# A nanobody against chemosensory protein 2

The surface this nanobody covered on chemosensory protein 2 from Tetrastichinae was mostly helical, with a short loop carrying a lysine and a cysteine. All structures and binding outcomes here were computed, and none was tested by experiment.

Target sequence: MKVILFVFLAFYAVAAEQLYSDQYDYVDVSKILSDDALREEYYNCYMGTSPCLTADAQYFKEILPEAALTKCVKCTDKQKDNFQKIATWFTKNQPEKWDAYTKKAVEIYNQSQKAPE

Starting nanobody: QVQLVESGGGLVQPGGSLRLSCAASGFTISSRYMSWVRQAPGEGFEWVSSISPGGNKDDGDSAKGRFTTSRDDAKNTLYLQMSNLQPEDTGVYYCATFDYSPDSPPGFSWGQGTQVTVSS

Here is the predicted structure of the unmutated complex.
Amino acid sequence: MKVILFVFLAFYAVAAEQLYSDQYDYVDVSKILSDDALREEYYNCYMGTSPCLTADAQYFKEILPEAALTKCVKCTDKQKDNFQKIATWFTKNQPEKWDAYTKKAVEIYNQSQKAPE
Amino acid sequence: QVQLVESGGGLVQPGGSLRLSCAASGFTISSRYMSWVRQAPGEGFEWVSSISPGGNKDDGDSAKGRFTTSRDDAKNTLYLQMSNLQPEDTGVYYCATFDYSPDSPPGFSWGQGTQVTVSS
């Protein structure tokens, strides 16, 4: 049974894992996306170029890189819907910022896989 | 449903060339950023290059000057032309796009990858 597998790796770690906390699932992502100033605050928080100003922003900054790289396998249904809304909005309206964020997410995810030496 | 299938990998000598292909279905590749990502044994993922919907390319440091990403919109296919390959380029190469289709969980979709081995 060898090494087959693990490429499912990111997927398979799921079978025993709990979902992300739903404590911030009440946040109205559509409202954030429609408010230019608020959207930019969240974006800069997620990019790490500005501090996160709210607890929900800090929480999602921490989990979204893993969510992006694992097909949201630990996401609640609301978090999947919200992440899809975010991706759709940025891909249509600010695709360069979306590309920058997804590259950042890969970078952060790689560090998390190394860090626990 | 987003599907990506990489091909064109193989064994080459240092200094050699390969052209990788990625056949996409379930979406139009010119509507999304498309990326090449690689993973060497025991390492994390390394972003190699990307191409924007408008055709603008952005190459990672390891790819600059040696690899060229392109796409054929009529065939819905992404390409990576690799030249002057070195042993450090050995790894599995994936094409990737962020999948936000309503019928799928959001996140990166990749294919199964294609193995590139650079060895004497």

Residues are numbered sequentially along each chain, without an antibody numbering scheme. Substitutions were always in the binder, and each step was built on and compared with the current lead, initially the starting nanobody.

## CDR3 and its surroundings

The first step was Y100L/G107Q. Binder Tyr100 lay against target Ala87, Thr88 and Thr91, with a backbone hydrogen bond to Gln84, while Gly107 grazed target Ala68 and Lys71. The variant was predicted to bind far less tightly than the current lead. It had no reliable placement on the target, perhaps because glutamine needed room that glycine did not.

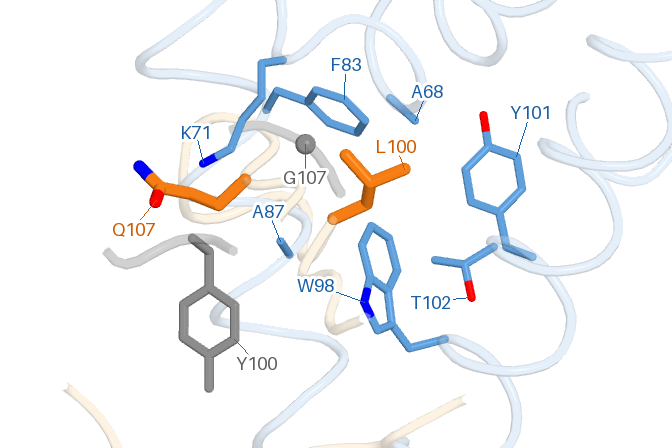
Y100L/G107Q overlaid on the earlier pose near target Ala68, Lys71 and Ala87, with old side chains gray, new ones orange and target residues blue. The close-ups each come from a single predicted structure, whose polar contacts are dashed; some don't hold up in repeat predictions, and the text doesn't count them.

Next came Y33W/F98I/Y100V/S104R. Besides Tyr100, this replaced binder Tyr33, which rested on target Pro95, Glu96 and Asp99; Phe98, nestled among target Ala68, Phe83, Ala87, Trp98 and Thr102; and Ser104, hydrogen-bonded to target Lys71. Following these substitutions, modelled binding was much weaker. No dependable pose emerged. Isoleucine may have underfilled the hydrophobic pocket, and arginine may have repelled Lys71.

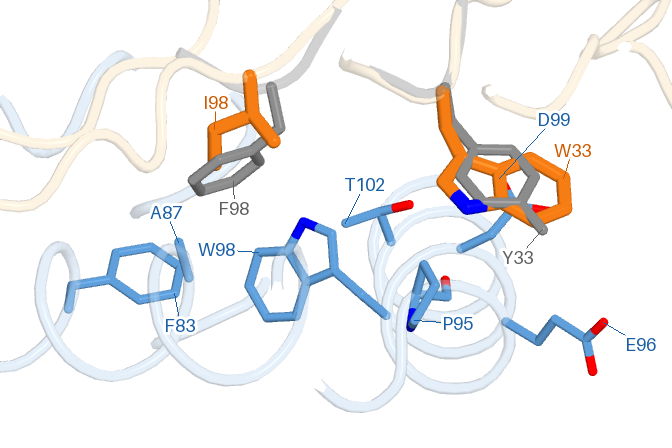
F98I and Y33W overlaid on the earlier pose, with target Phe83, Pro95 and Trp98.

S31T/F98E/Y100L/G107Q repeated the first pair and also replaced the pocket's Phe98 and binder Ser31, which brushed target Thr91. According to the model, this likely diminished binding greatly. The pose was again uncertain. Burying a carboxylate is costly, but the first pair had already fared badly without it.

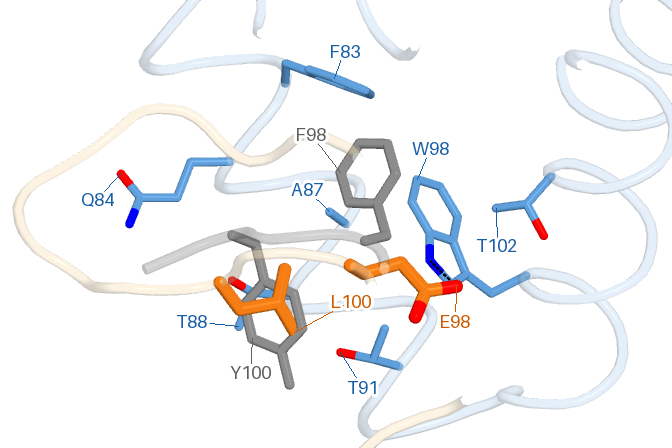
F98E and Y100L, with target Phe83, Ala87, Thr91 and Trp98.

D99E/P102F altered binder Asp99, salt-bridged to target Lys71, and Pro102, which just reached target Gln84. In essence, it pushed predicted binding sharply downward. Yet Glu99 kept the bridge, Phe102 still grazed Gln84, and binder Trp110 gained a hydrogen bond to the backbone of target Leu69. The contacts did not explain the drop.

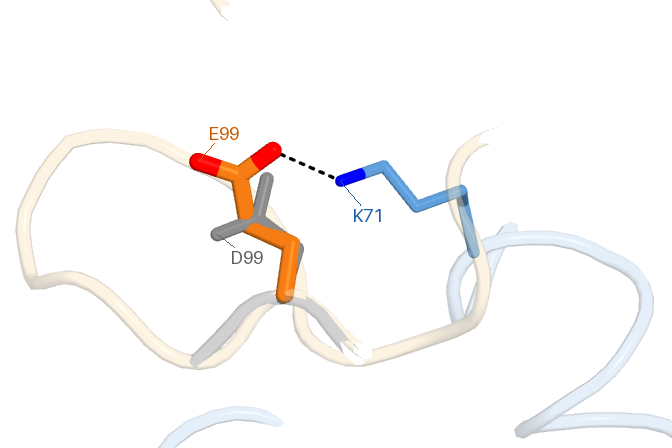
D99E beside target Lys71.

## The helical face from CDR1 to CDR3

In I29F/Y33L/N56S/K57T, only Tyr33 had steady contacts to begin with, on target Pro95, Glu96 and Asp99. I read the prediction as a loss for binding. Leu33 reached only Asp99. Binder Trp47 and Asp58 gained some packing, but Ser50 lost its hydrogen bond to target Lys103 and Tyr100 left target Thr88. Leucine may have given up the ring's coverage without offering anything polar to the acidic residues.

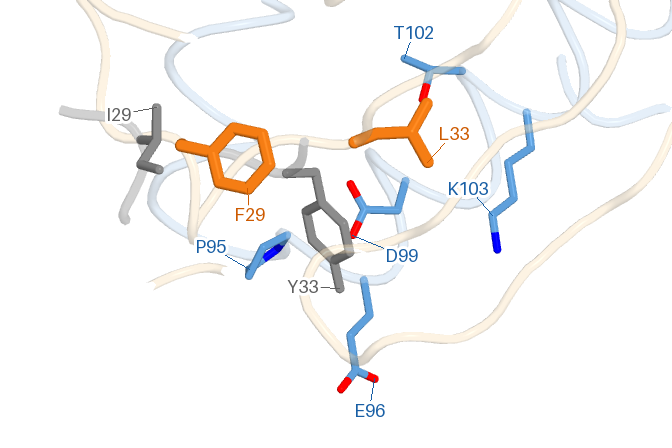
Y33L and I29F, with target Pro95, Glu96 and Asp99.

Y100W/S101N/S104H/G107K changed binder Tyr100 on the Ala87 helix, Ser101 at the edge of target Gln84, and Ser104 and Gly107 beside target Lys71. The complex was expected to be far less tight than the current lead's. It could not be placed with confidence, plausibly because of the added bulk or a second lysine near Lys71.

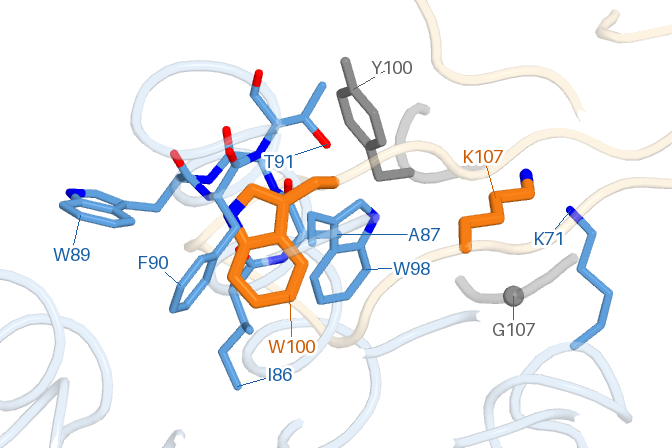
Y100W and G107K overlaid on the earlier pose, with target Lys71, Ala87 and Thr91.

S50T/Y100I replaced binder Ser50, hydrogen-bonded to target Lys103, and Tyr100, spread over target Ala87, Thr88 and Thr91. Afterward, the binder was predicted to hold the target more strongly, and it became the current lead. Thr50 kept its hydrogen bond. Ile100 retained the backbone bond to Gln84 and the packing on Ala87 and Thr91, and binder Pro106 now met Gln84. The aromatic ring was evidently dispensable, which suggests that the earlier leucine and valine variants may have suffered from their accompanying substitutions.

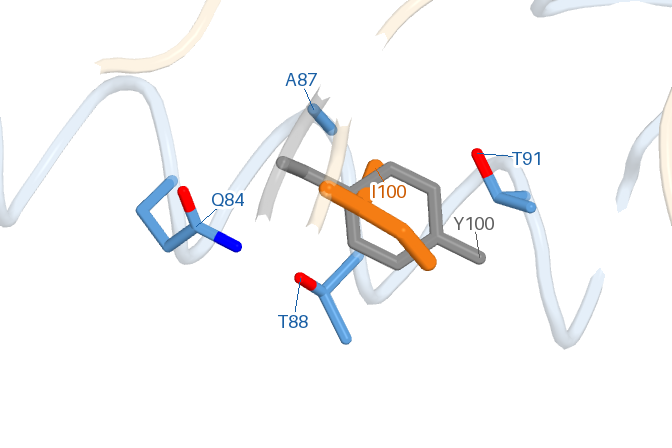
Y100I, with target Gln84, Ala87, Thr88 and Thr91.

Y33S/G54R removed the binder's ring from target Pro95, Glu96 and Asp99 and added a side chain at Gly54, which had no lasting contact. The model indicated that this likely enhanced binding, and the pair was carried forward. Ser33 hydrogen-bonded to target Asp99, and Arg54 formed a salt bridge with Glu96. Binder Ser52 bonded to Glu96, Pro53 settled on Pro95, and Thr50 traded Lys103 for Asp99, while Phe98 and Pro106 lost a little packing. Unlike leucine, serine offered a hydrogen-bond donor, and together with arginine it probably suited this acidic patch.

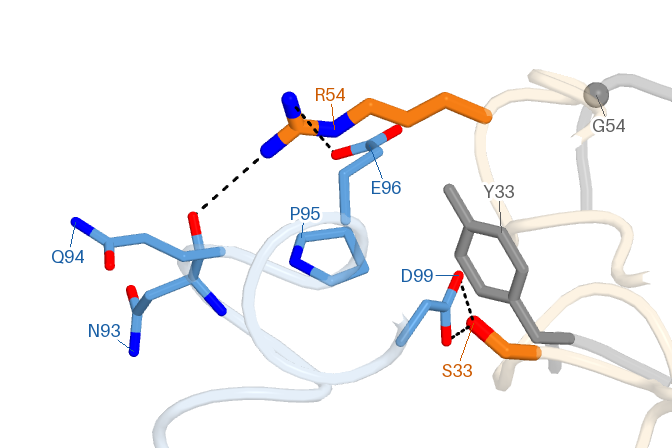
Y33S/G54R, with target Pro95, Glu96 and Asp99.

## The hydrophobic pocket and the charges around it

F98D/G107L replaced binder Phe98, then surrounded by target Ala68, Phe83, Ala87 and Trp98, and Gly107, close to target Ala68 and Lys71. Put simply, it drove computed binding steeply downward. No convincing pose remained. A charge in a nonpolar pocket or crowding at position 107 could each account for that.

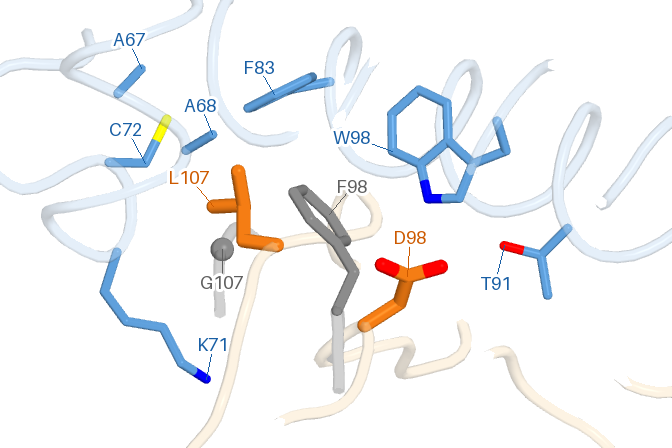
F98D/G107L overlaid on the earlier pose, with target Ala68, Lys71, Phe83 and Trp98.

D58Y/G107R changed that same glycine along with binder Asp58, which was salt-bridged to target Lys103. To my eye, the prediction was a large loss for binding. The binder found no settled position. Phe98 and Ile100 were untouched, adding to the suspicion that position 107 tolerated no side chain, although tyrosine could also have interfered.

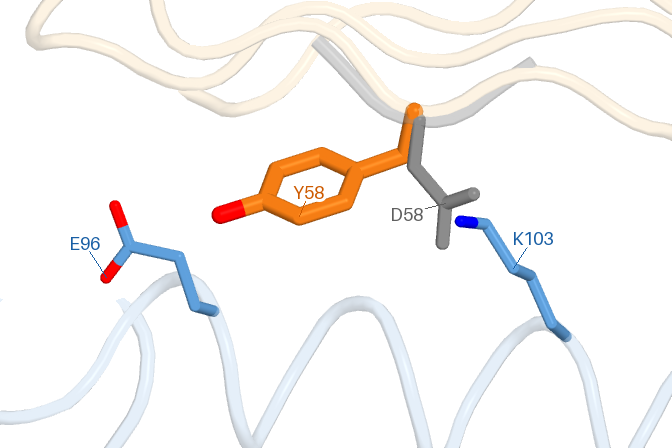
D58Y overlaid on the earlier pose, with target Glu96 and Lys103.

S52D/F98S replaced binder Ser52, hydrogen-bonded to target Glu96, and the pocket-filling Phe98. The modelled complex was much less tight than the current lead's. Ser98 hydrogen-bonded to target Trp98 but lost the ring's packing. Asp52 only skimmed target Asp99, and binder Thr50, Pro53 and Arg54 lost their holds on that patch. An emptied pocket and acid facing acid probably both contributed.

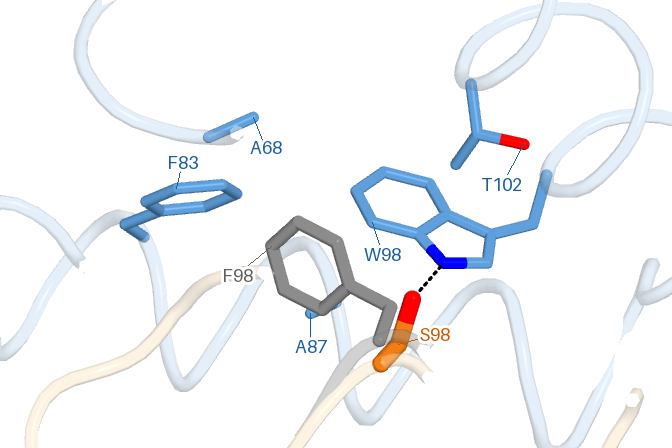
F98S, with target Ala68, Phe83, Ala87 and Trp98.

D99R/F108Y altered binder Asp99, the partner of target Lys71, and Phe108, which lay on target Leu69, Thr102 and Val106 and was backbone-bonded to Ala68. With these substitutions, predicted binding became far weaker. Arg99 made no stable contact, and Tyr108 gained a hydrogen bond to Thr102 but left Val106. Binder Pro53 and Arg54 also lost contacts, as did the Ile100 backbone. Reversing the charge beside Lys71 was a likely cause, though the earlier glutamate variant suggested that charge alone was not enough.

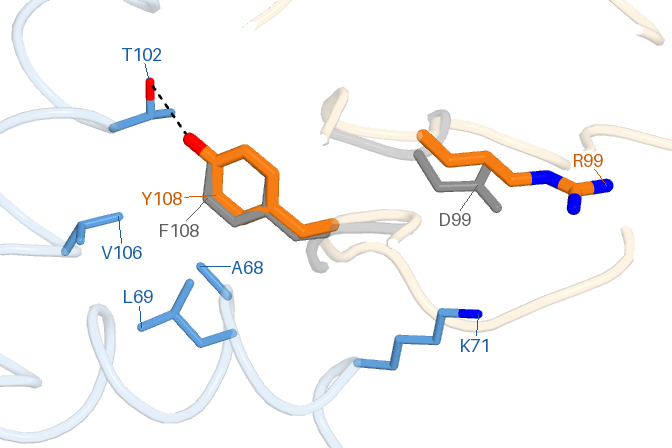
F108Y and D99R, with target Leu69, Lys71, Thr102 and Val106.

F98Y/S104Q added a hydroxyl to the binder's ring in the pocket and replaced Ser104, hydrogen-bonded to target Lys71. Going by the model, this likely had little effect on binding, so the current lead stayed. Tyr98 kept target Ala68, Ala87 and Trp98 but lost Phe83, and Gln104 merely brushed Lys71 and Gln84. Binder Asn56 and Pro105 gained packing on target Glu96 and Lys71, respectively. An aromatic ring apparently preserved most of the pocket's fit.

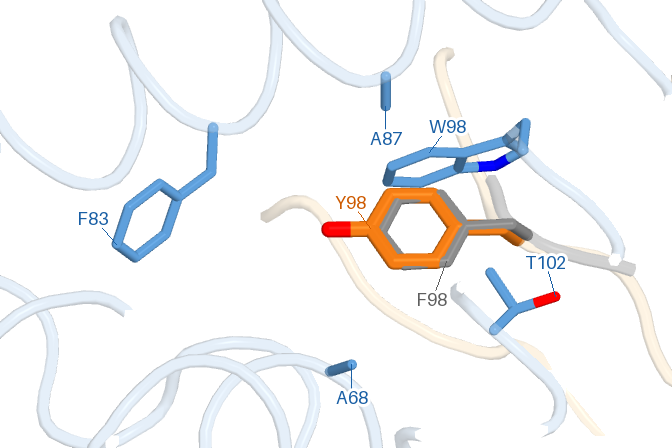
F98Y, with target Ala68, Phe83, Ala87 and Trp98.

## CDR2 and CDR3 together

R32Y/P53R/F98E/G107E changed binder Arg32, lightly touching target Thr91, and Pro53, resting on target Pro95, along with Phe98 in the pocket and Gly107 beside target Ala68. Overall, it sent expected binding far downward. No trustworthy pose was found. A buried charge and a crowded position 107 were again plausible causes.

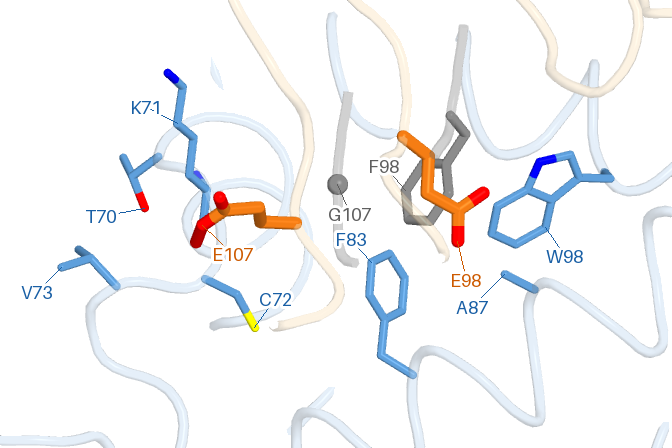
F98E and G107E, with target Lys71, Phe83 and Trp98.

S52G/P53S/F98L/D99E replaced the binder residues contacting target Glu96, Pro95, the pocket and Lys71, respectively. As I see it, this was a heavy predicted loss for binding. The placement was unreliable. Leucine may not have matched a flat ring, but CDR2 also gave up useful side chains, and D99E had appeared in a poor variant before.

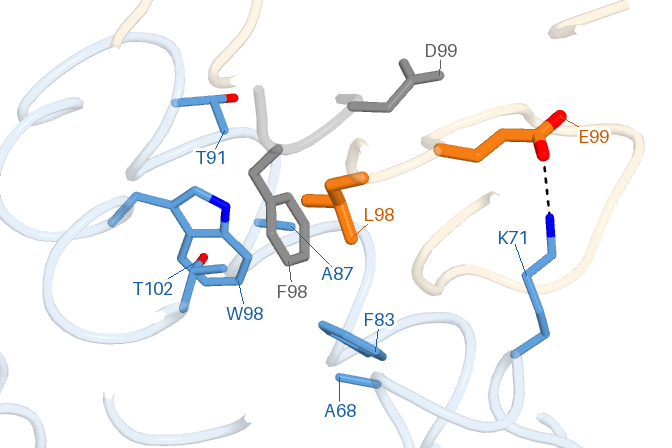
F98L and D99E, with target Lys71, Phe83 and Trp98.

S52N/P53V/D58S/S109D changed binder Ser52 and Pro53, on target Glu96 and Pro95; Asp58, salt-bridged to target Lys103; and Ser109, hydrogen-bonded to target Lys71. The variant was predicted to bind more tightly than the current lead and replaced it. Asn52 lay on Pro95 and hydrogen-bonded to target Glu96 and Asp99. Val53 spanned Pro95 and Thr91, which binder Ile100 released, and Asp109 formed a salt bridge with Lys71. Binder Pro105 and Pro106 gained packing, while Ser58 made no steady contact. Better polar matching at both ends probably outweighed the lost Lys103 bridge, though no substitution was tested alone.

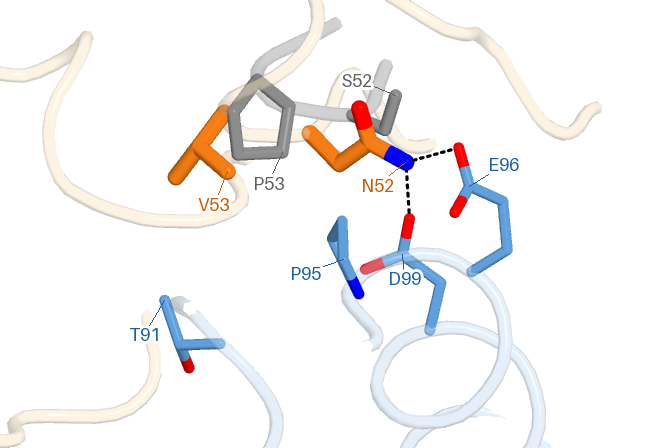
S52N and P53V, with target Thr91, Pro95, Glu96 and Asp99.

## What the target wants

That variant, Y33S/S50T/S52N/P53V/G54R/D58S/Y100I/S109D, was the best overall, with a confidently modelled interface and far better predicted binding than the start.

Final nanobody: QVQLVESGGGLVQPGGSLRLSCAASGFTISSRSMSWVRQAPGEGFEWVSTINVRGNKSDGDSAKGRFTTSRDDAKNTLYLQMSNLQPEDTGVYYCATFDISPDSPPGFDWGQGTQVTVSS

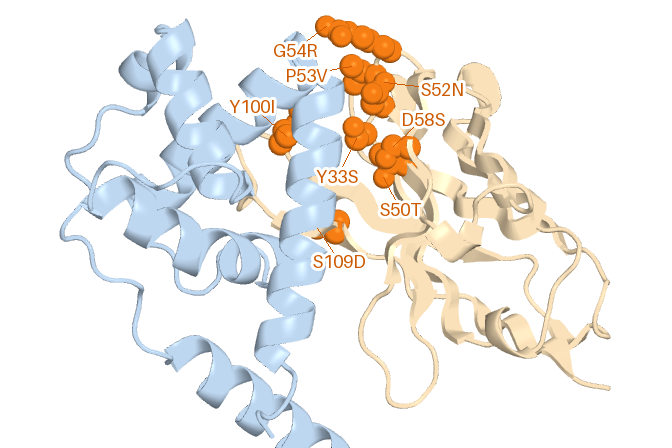
The whole final complex, with the target pale blue, the binder pale orange and side chains that differ from the start as orange spheres.

The predictions favored an aromatic ring at binder position 98, against target Ala68, Phe83, Ala87 and Trp98, with isoleucine sufficient at binder position 100. Binder Pro106 and Phe108 completed this core through nonpolar packing and backbone bonds to target Cys72 and Ala68. Target Lys71 was best served by aspartates at binder positions 99 and 109. The acidic patch of target Glu96 and Asp99 suited hydrogen-bond donors at binder positions 33 and 52 and arginine at 54, with a compact nonpolar residue at 53 covering target Pro95. The bridge to target Lys103 was dispensable.

The predictions argued against any side chain on binder Gly107, a nonaromatic residue at 98, an acid at 52, replacing binder Asp99, and positive charge near target Lys71. Because substitutions always came in groups, each of these preferences remains an inference.